# A helical minibinder on a nucleotidyltransferase domain

The target was a protein from Cyclobacteriaceae containing a polymerase beta nucleotidyltransferase domain, and the sequence used may represent just one domain. Its site combined a helical face bearing aromatic side chains with neighboring strands and loops, bordered by mostly acidic residues.

Target sequence: MKGEKYSIKKQKVQKVNEPLAMAYDVSQDVELPGFLEQHREELIDLCKKHYVERMFVFGSVLNENFSSESDVDFLIKIKEVPVDVYTDSFFEIYEGLQNILNRKVDLLTEQSISNPYFLEEINRTKTLIYSE

Starting binder, 94 residues: EEEERREERLLRRFRFFKRFLEEAEDDFKRNGSIRELVGEFREELDEAMEEKDFEEAREVIRELLEHLEDEAGRDRRVRRFYRRLRAFVDVLAQ

Folding the sequences together gives this model.
């Protein structure tokens, strides 16, 4: 019991020490939940219209316990565009996501994430929706 | 006319933020201290927007973020709100 528990912790630490970003990008292998998949083209069109370089979904939406009352967490990177275009794109994406999904969303930008533990959690759980 | 177009864009951006704060007040009905704090800053934001003092509007948002920082470390719902607010601050600071 103690040895097996200790061995498991060492395995996790060992995986973190390697350049595992490419090997641990399992988000590319995970299918979207059905309610997101049915809107995939709308989500892609929204991204193209508003200068999105890439969009991920993360968090509870990827768990089987996700419900119709749950918020959906999105992470985006907006292209390098003039400041007014960047700002308008963010708010148009925010509003567009809520309209497409008919529910509240949380929209984060990659540059707004400063907590390394939160960033690690997102990278571990995120699923790609759109990348140009 | 160029000034008017810039003003309309700024008003639209802060109007989105005001709605965001209103939703947060509803979300924190059972956390009276956070709900009251957000409400106070929403009223300050309203005043700044009515006066078209967009620099003050930005400062109101920054100050709210600072007030939430410690509680975000202790409360998961406040931390979620703090993260959303931080994304808005980054966007507005552009």
């Amino acid at each position: 019991m103690k040895g097996e528990k200790y061995s498991i912790k060492k395995q996790k630490v060992q995986k973190v020490n390697e350049p595992l970003a490419m090997a641990y990008d399992v988000s590319q292998d995970v299918e979207l939940p059905g309610f997101l998949e049915q809107h995939r083209e709308e989500l892609i069109d929204l991204c193209k219209k508003h200068y999105v370089e890439r969009m991920f979904v993360f968090g509870s939406v990827l768990n089987e316990n996700f419900s119709s009352e749950s918020d959906v967490d999105f992470l985006i990177k907006i292209k390098e565009v003039p400041v007014d275009v960047y700002t308008d794109s963010f708010f148009e994406i925010y509003e567009g996501l809520q309209n497409i999904l008919n529910r509240k969303v949380d929209l984060l930008t990659e540059q707004s994430i400063s907590n390394p533990y939160f960033l690690e959690e997102i990278n571990r759980t995120k699923t790609l929706i759109y990348s140009e | 006319e160029e000034e008017e177009r810039r003003e309309e864009r700024l008003l639209r951006r802060f109007r989105f933020f005001k709605r965001f704060l209103e939703e947060a007040e509803d979300d924190f009905k059972r956390n009276g201290s956070i709900r009251e704090l957000v409400g106070e800053f929403r009223e300050e934001l309203d005043e700044a927007m009515e006066e078209k003092d967009f620099e003050e509007a930005r400062e109101v948002i920054r100050e709210l973020l600072e007030h939430l920082e410690d509680e975000a470390g202790r409360d998961r719902r406040v931390r979620r709100f703090y993260r959303r607010l931080r994304a808005f601050v980054d966007v507005l600071a552009q």

Binder helix 4 lay across the target's Phe90, Phe91 and Tyr94 and the strand around Asp106, while helix 1 ran alongside, also touching that aromatic face. All structures and binding effects were computed, not measured. Each step tested one substitution on the working design, the best sequence up to that point.

## The strand and the aromatic face

The first step, R84T, replaced a binder arginine in helix 4 that lay against the target's Asp106 and formed a salt bridge with it. With R84T, the binder was predicted to grip about as well as before. Threonine hydrogen-bonded to the same aspartate, suggesting that a charge was not required here. The starting sequence remained the working design.

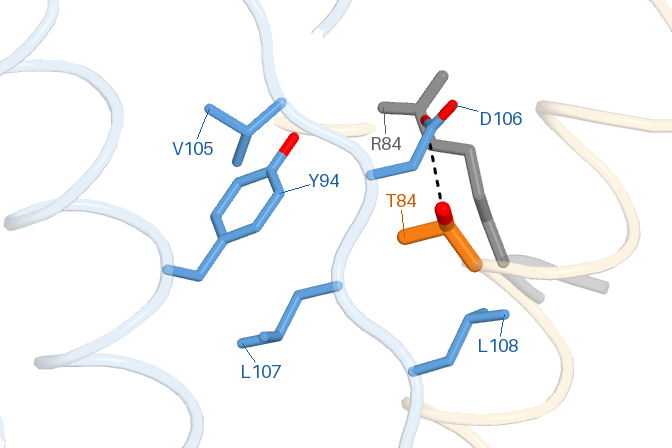
R84T near the target's Tyr94, Asp106 and Leu107, with the old side chain gray, the new one orange and target residues blue. Each close-up shows one of several predicted models, with close polar atoms joined by dashes; only those that persist from model to model count as bonds in the text.

In binder helix 1, F20L exchanged a phenylalanine that only grazed the target's Tyr94. No appreciable effect on binding was predicted. Leucine settled against Tyr94 while the binder's Phe88 lost contact with it, so one nonpolar contact may simply have replaced another. Phe20 was retained.

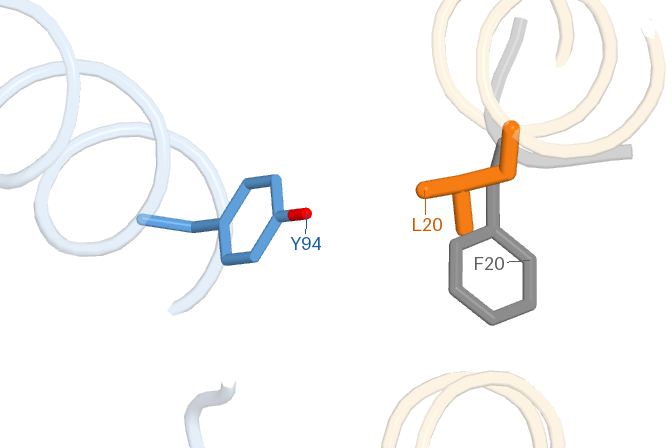
F20L beside the target's Tyr94.

V91L enlarged a binder valine that nestled against the target's Thr87, Phe90 and Phe91 and hydrogen-bonded to Thr87 through its backbone. With leucine in place, the target was predicted to be engaged less well than by the working design. The complex could not be modelled reliably, leaving the new contacts unknown; the space may have been too tight for a longer side chain. Valine stayed.

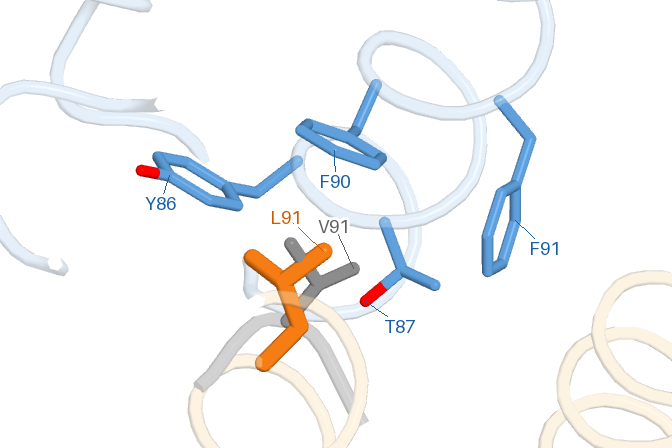
V91L among the target's Tyr86, Thr87, Phe90 and Phe91.

## The polar margins

E23H altered a helix 1 glutamate of the binder that scarcely reached the target's Lys104. Predicted binding remained comparable. Histidine rested against the lysine, and the binder's Asp90 traded contact with the target's Ser112 for a hydrogen bond to Gln111. These peripheral adjustments apparently added little, and the substitution was dropped.

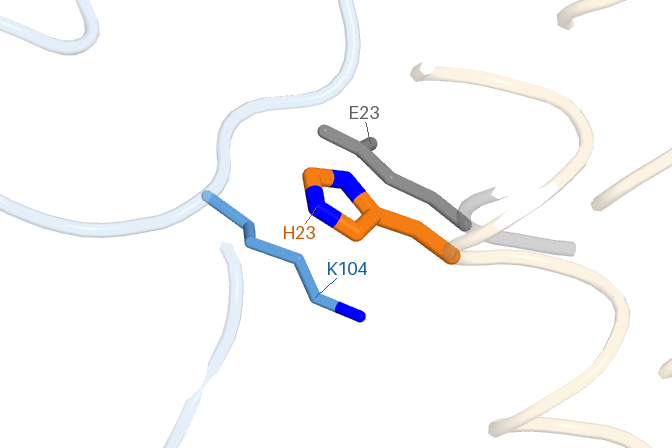
E23H next to the target's Lys104.

D90S shortened the binder aspartate that leaned on the target's Ser112. The modelled grip was about the same. Serine only brushed the target's Thr109 and Ser112, which suggested that the aspartate contributed little at this stage. The working design was unchanged.

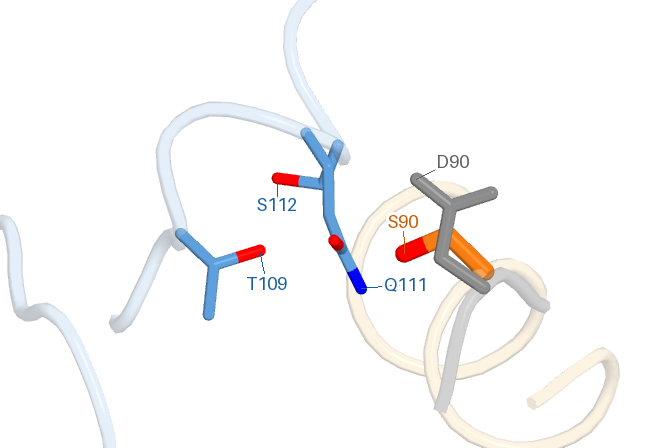
D90S near the target's Thr109, Gln111 and Ser112.

## Between the strand and the helical face

R84Q returned to the binder arginine paired with the target's Asp106. The predicted effect was strongly favorable, and this became the working design. Glutamine gave up the salt bridge, fitted against the target's Tyr94 and Leu107, and hydrogen-bonded to the Leu107 backbone. Elsewhere, the binder's Phe17 and Val91 gained contacts with the target's Phe91 and Tyr86, respectively. Since threonine had brought no gain, removing the charge was probably not enough: glutamine seemed to have the length and amide group needed to reach the strand's backbone.

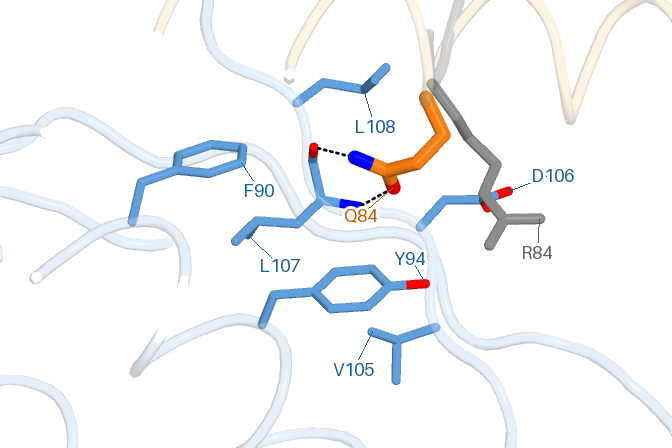
R84Q with the target's Tyr94, Asp106 and Leu107.

F88T replaced the binder ring that sat among the target's Phe90, Phe91 and Tyr94. With threonine in place, modelled engagement was far poorer than with the working design. Of those partners only Phe91 remained, and the binder's Arg13 also lost contacts with the target's helical face. A small polar side chain probably could not cover this broad hydrophobic patch, so Phe88 was kept.

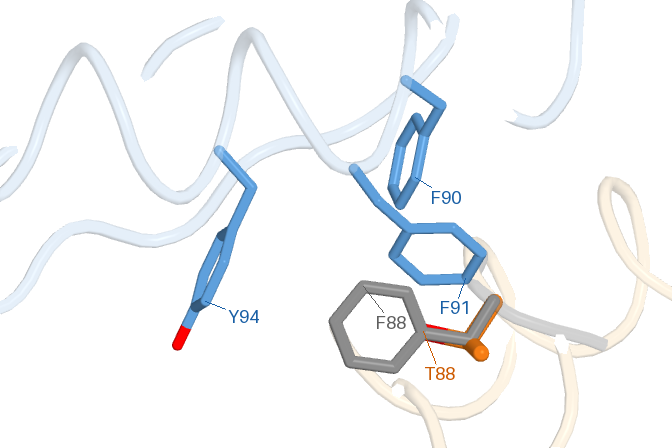
F88T facing the target's Phe90, Phe91 and Tyr94.

## The arginines around the rim

R86S trimmed a binder arginine that by now only skimmed the target's Ser112 and Ser114. Computed binding remained comparable. Serine stayed in marginal contact with Ser112, consistent with a position that bore little load, and was not adopted.

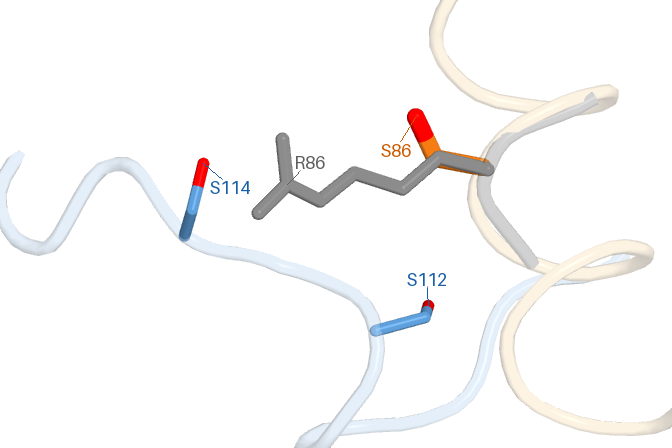
R86S near the target's Ser112 and Ser114.

R9Y removed a helix 1 arginine of the binder that lay against the target's Asp84 in a salt bridge. The binder was predicted to hold on about as well as before. Tyrosine merely grazed the target's Thr87 and Asp88, and the binder's Arg13 also let go of Asp84. Such exposed ion pairs compete with water and may have been worth little. Arg9 remained.

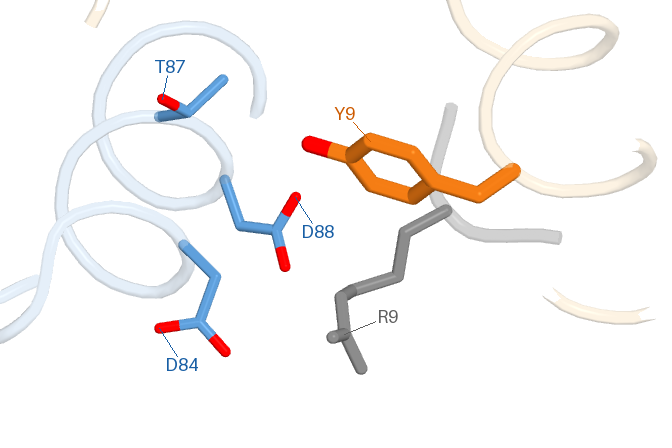
R9Y near the target's Asp84, Thr87 and Asp88.

R83W put a large ring in place of the binder arginine resting on the target's Phe118. The prediction was strongly unfavorable. Tryptophan touched both Phe118 and Asn115 of the target, and other helix 4 contacts appeared, so the contacts did not explain the decline. Its rigid bulk may have been hard to accommodate, and it was discarded.

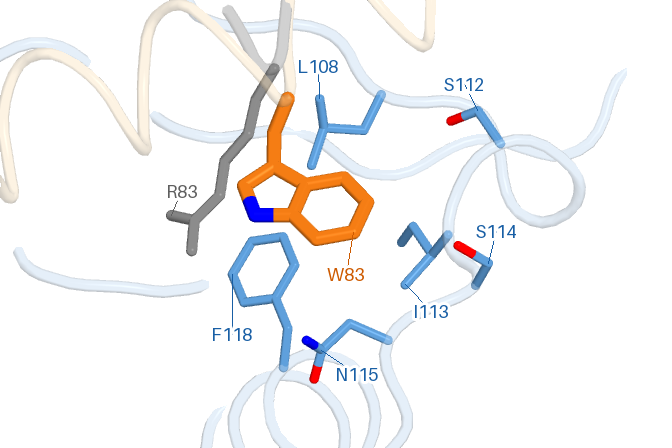
R83W beside the target's Asn115 and Phe118.

R80K changed the binder arginine that formed salt bridges with the target's Asp71, Asp73 and Asp106. With lysine in place, the target was predicted to be engaged as well as by the working design. Lysine lost Asp71 but still paired with Asp73 and Asp106, so a long, positively charged side chain appeared sufficient. Arginine was retained.

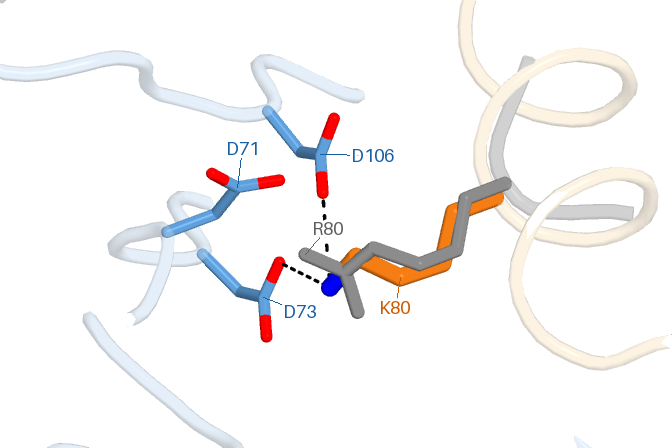
R80K at the target's Asp71, Asp73 and Asp106.

## Behind the binding face

L65A shortened a leucine in binder helix 3 that had no persistent contact with the target. Predicted binding improved greatly, and L65A joined R84Q in the working design. Alanine made no lasting contact either, but the salt bridges of helix 1 rearranged. The binder's Arg6, Arg13 and Glu23 paired with the target's Asp84, Glu92 and Lys104, respectively, while its Arg9 released Asp84 and its Arg12 released Asp88. Altered packing within the binder may have repositioned the helices, although the contacts did not establish a cause.

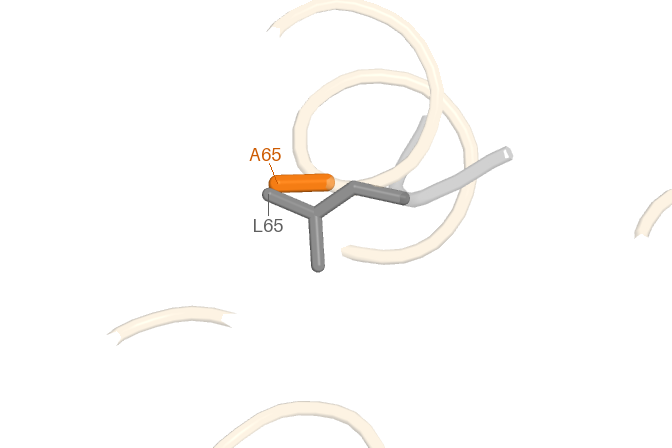
L65A, with no target residue close enough to be drawn.

## Along the contact face of helix 4

Q84W replaced the binder glutamine, which now hydrogen-bonded to the target's Tyr94 as well as to the Leu107 backbone. The modelled grip was far weaker, and no trustworthy arrangement of the complex emerged. Tryptophan was probably too bulky for a space that had accepted flexible arginine and small threonine, and it lacked glutamine's amide. Gln84 stayed.

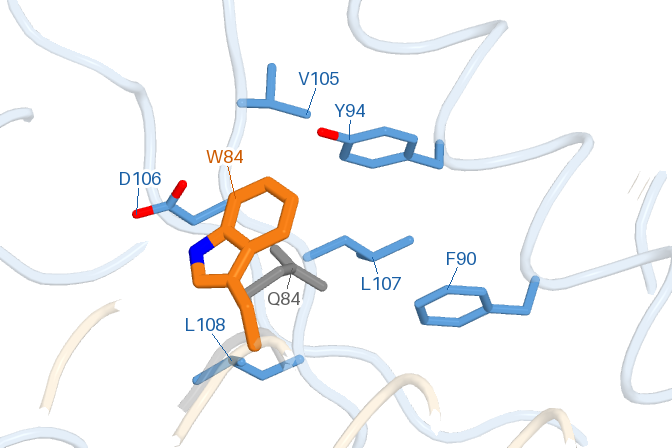
Q84W among the target's Phe90, Tyr94, Asp106 and Leu107.

A87Q lengthened a binder alanine tucked against the target's Phe90 and Leu108. Its computed effect was strongly unfavorable. Glutamine kept those neighbors and added hydrogen bonds to the target's Thr109 and Ser112, but the binder's Gln84 lost its bond to the target's Tyr94. The larger side chain may have disturbed the close seating of the helix, at a cost the new bonds did not repay. Alanine was kept.

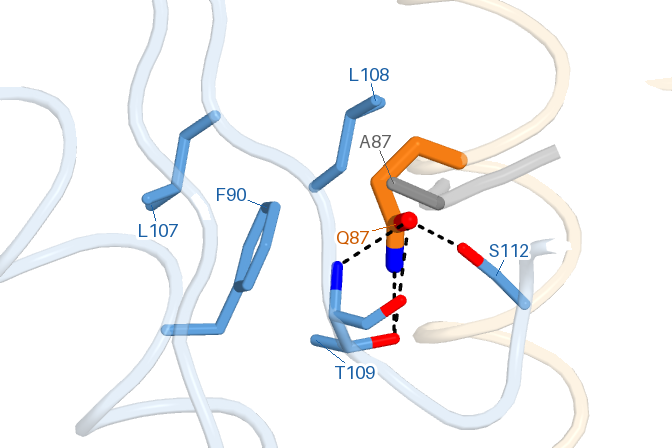
A87Q with the target's Phe90, Leu108, Thr109 and Ser112.

D90E extended the binder aspartate, by this stage hydrogen-bonded to the target's Tyr86, Thr109 and Gln111. With glutamate in place, predicted engagement fell below that of the working design. The bonds to Tyr86 and Thr109 survived, but that to Gln111 did not, and the binder's Ala87 parted from the target's Phe90. As the shorter serine had been tolerated earlier, excess length was a plausible cause. Asp90 remained.

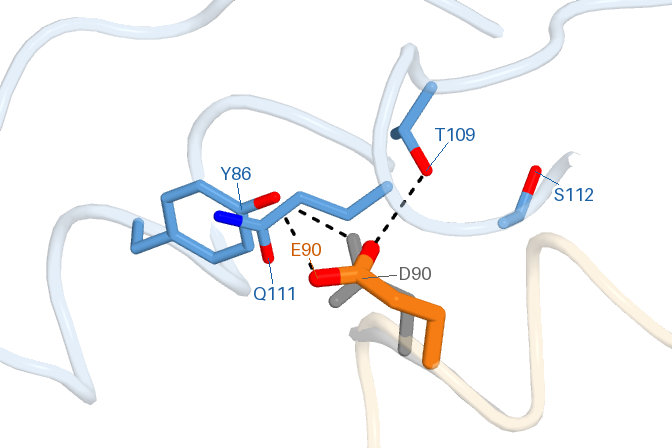
D90E with the target's Tyr86, Thr109, Gln111 and Ser112.

R80N placed a short, neutral amide where the binder's arginine met the target's Asp71, Asp73 and Asp106. Predicted binding deteriorated sharply. Asparagine made only a glancing contact with Asp106. Taken with the tolerance of lysine, this suggested that the acidic cluster needed a positive charge with enough reach, and Arg80 was retained.

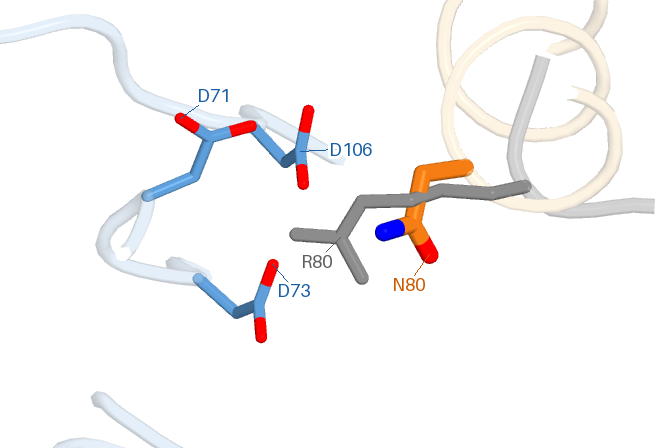
R80N opposite the target's Asp71, Asp73 and Asp106.

L92N swapped the binder leucine lying against the target's Phe91 for a polar residue of similar size. The binder was expected to grip far less well. Asparagine held no lasting contact, and the binder's Arg13 lost its salt bridges to the target's Asp88 and Glu92. Hydrophobic cover for Phe91 seemed important here, so leucine stayed.

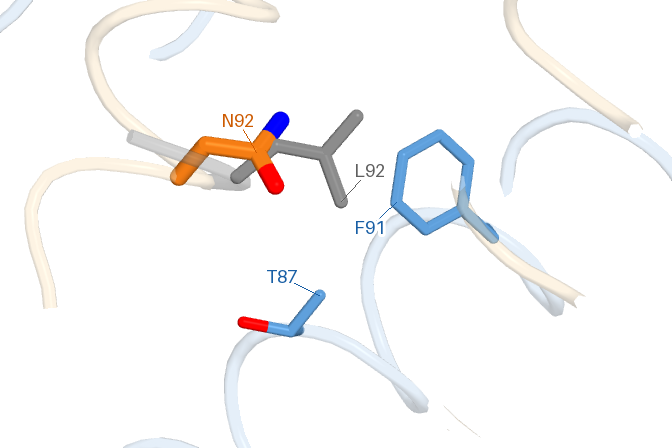
L92N near the target's Thr87 and Phe91.

R83Q revisited the binder arginine resting on the target's Phe118. No appreciable change in binding was predicted. Glutamine preserved the contact, implying that a slender, flexible side chain served with or without a charge, where tryptophan had not. The working design was left as it was.

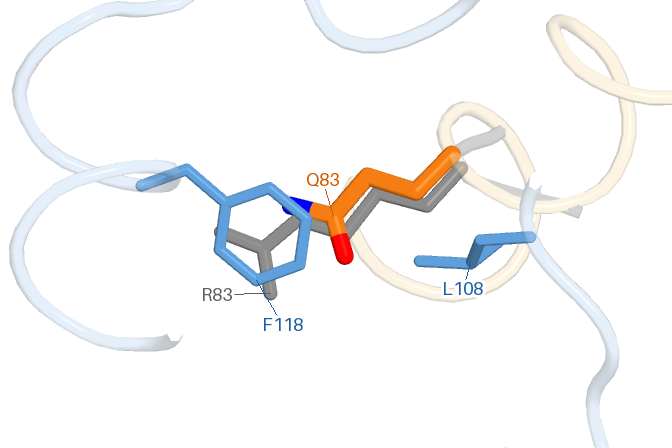
R83Q beside the target's Leu108 and Phe118.

## The interface as a whole

The best design carried L65A and R84Q. It was predicted to bind far better than the starting sequence, and its interface was modelled with confidence.

Final binder: EEEERREERLLRRFRFFKRFLEEAEDDFKRNGSIRELVGEFREELDEAMEEKDFEEAREVIRELAEHLEDEAGRDRRVRRFYRQLRAFVDVLAQ

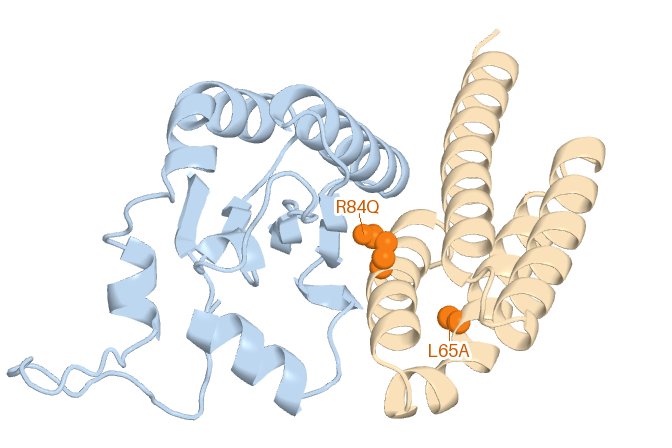
The final complex, with the target pale blue, the binder pale orange and side chains that differ from the start as orange spheres.

The predictions favored a closely fitted helix 4 with nonpolar cover for the target's Phe90, Phe91 and Tyr94. On the binder, that meant a large ring at position 88, leucine at 92, compact valine at 91 and small alanine at 87. They also favored glutamine at binder position 84 to reach the target's Leu107 backbone, and arginine or lysine at 80 to meet the aspartate cluster. Binder position 83 suited a flexible side chain, and 90 a short polar one. Away from the interface, alanine was preferred to leucine at 65, while binder positions 9, 20, 23 and 86 tolerated the alternatives tried.

The changes to avoid, according to the predictions, were tryptophan at binder position 83 or 84, longer side chains at 87, 90 or 91, small polar residues at 88 or 92, and a short neutral residue at 80. Added contacts alone did not ensure better predicted binding.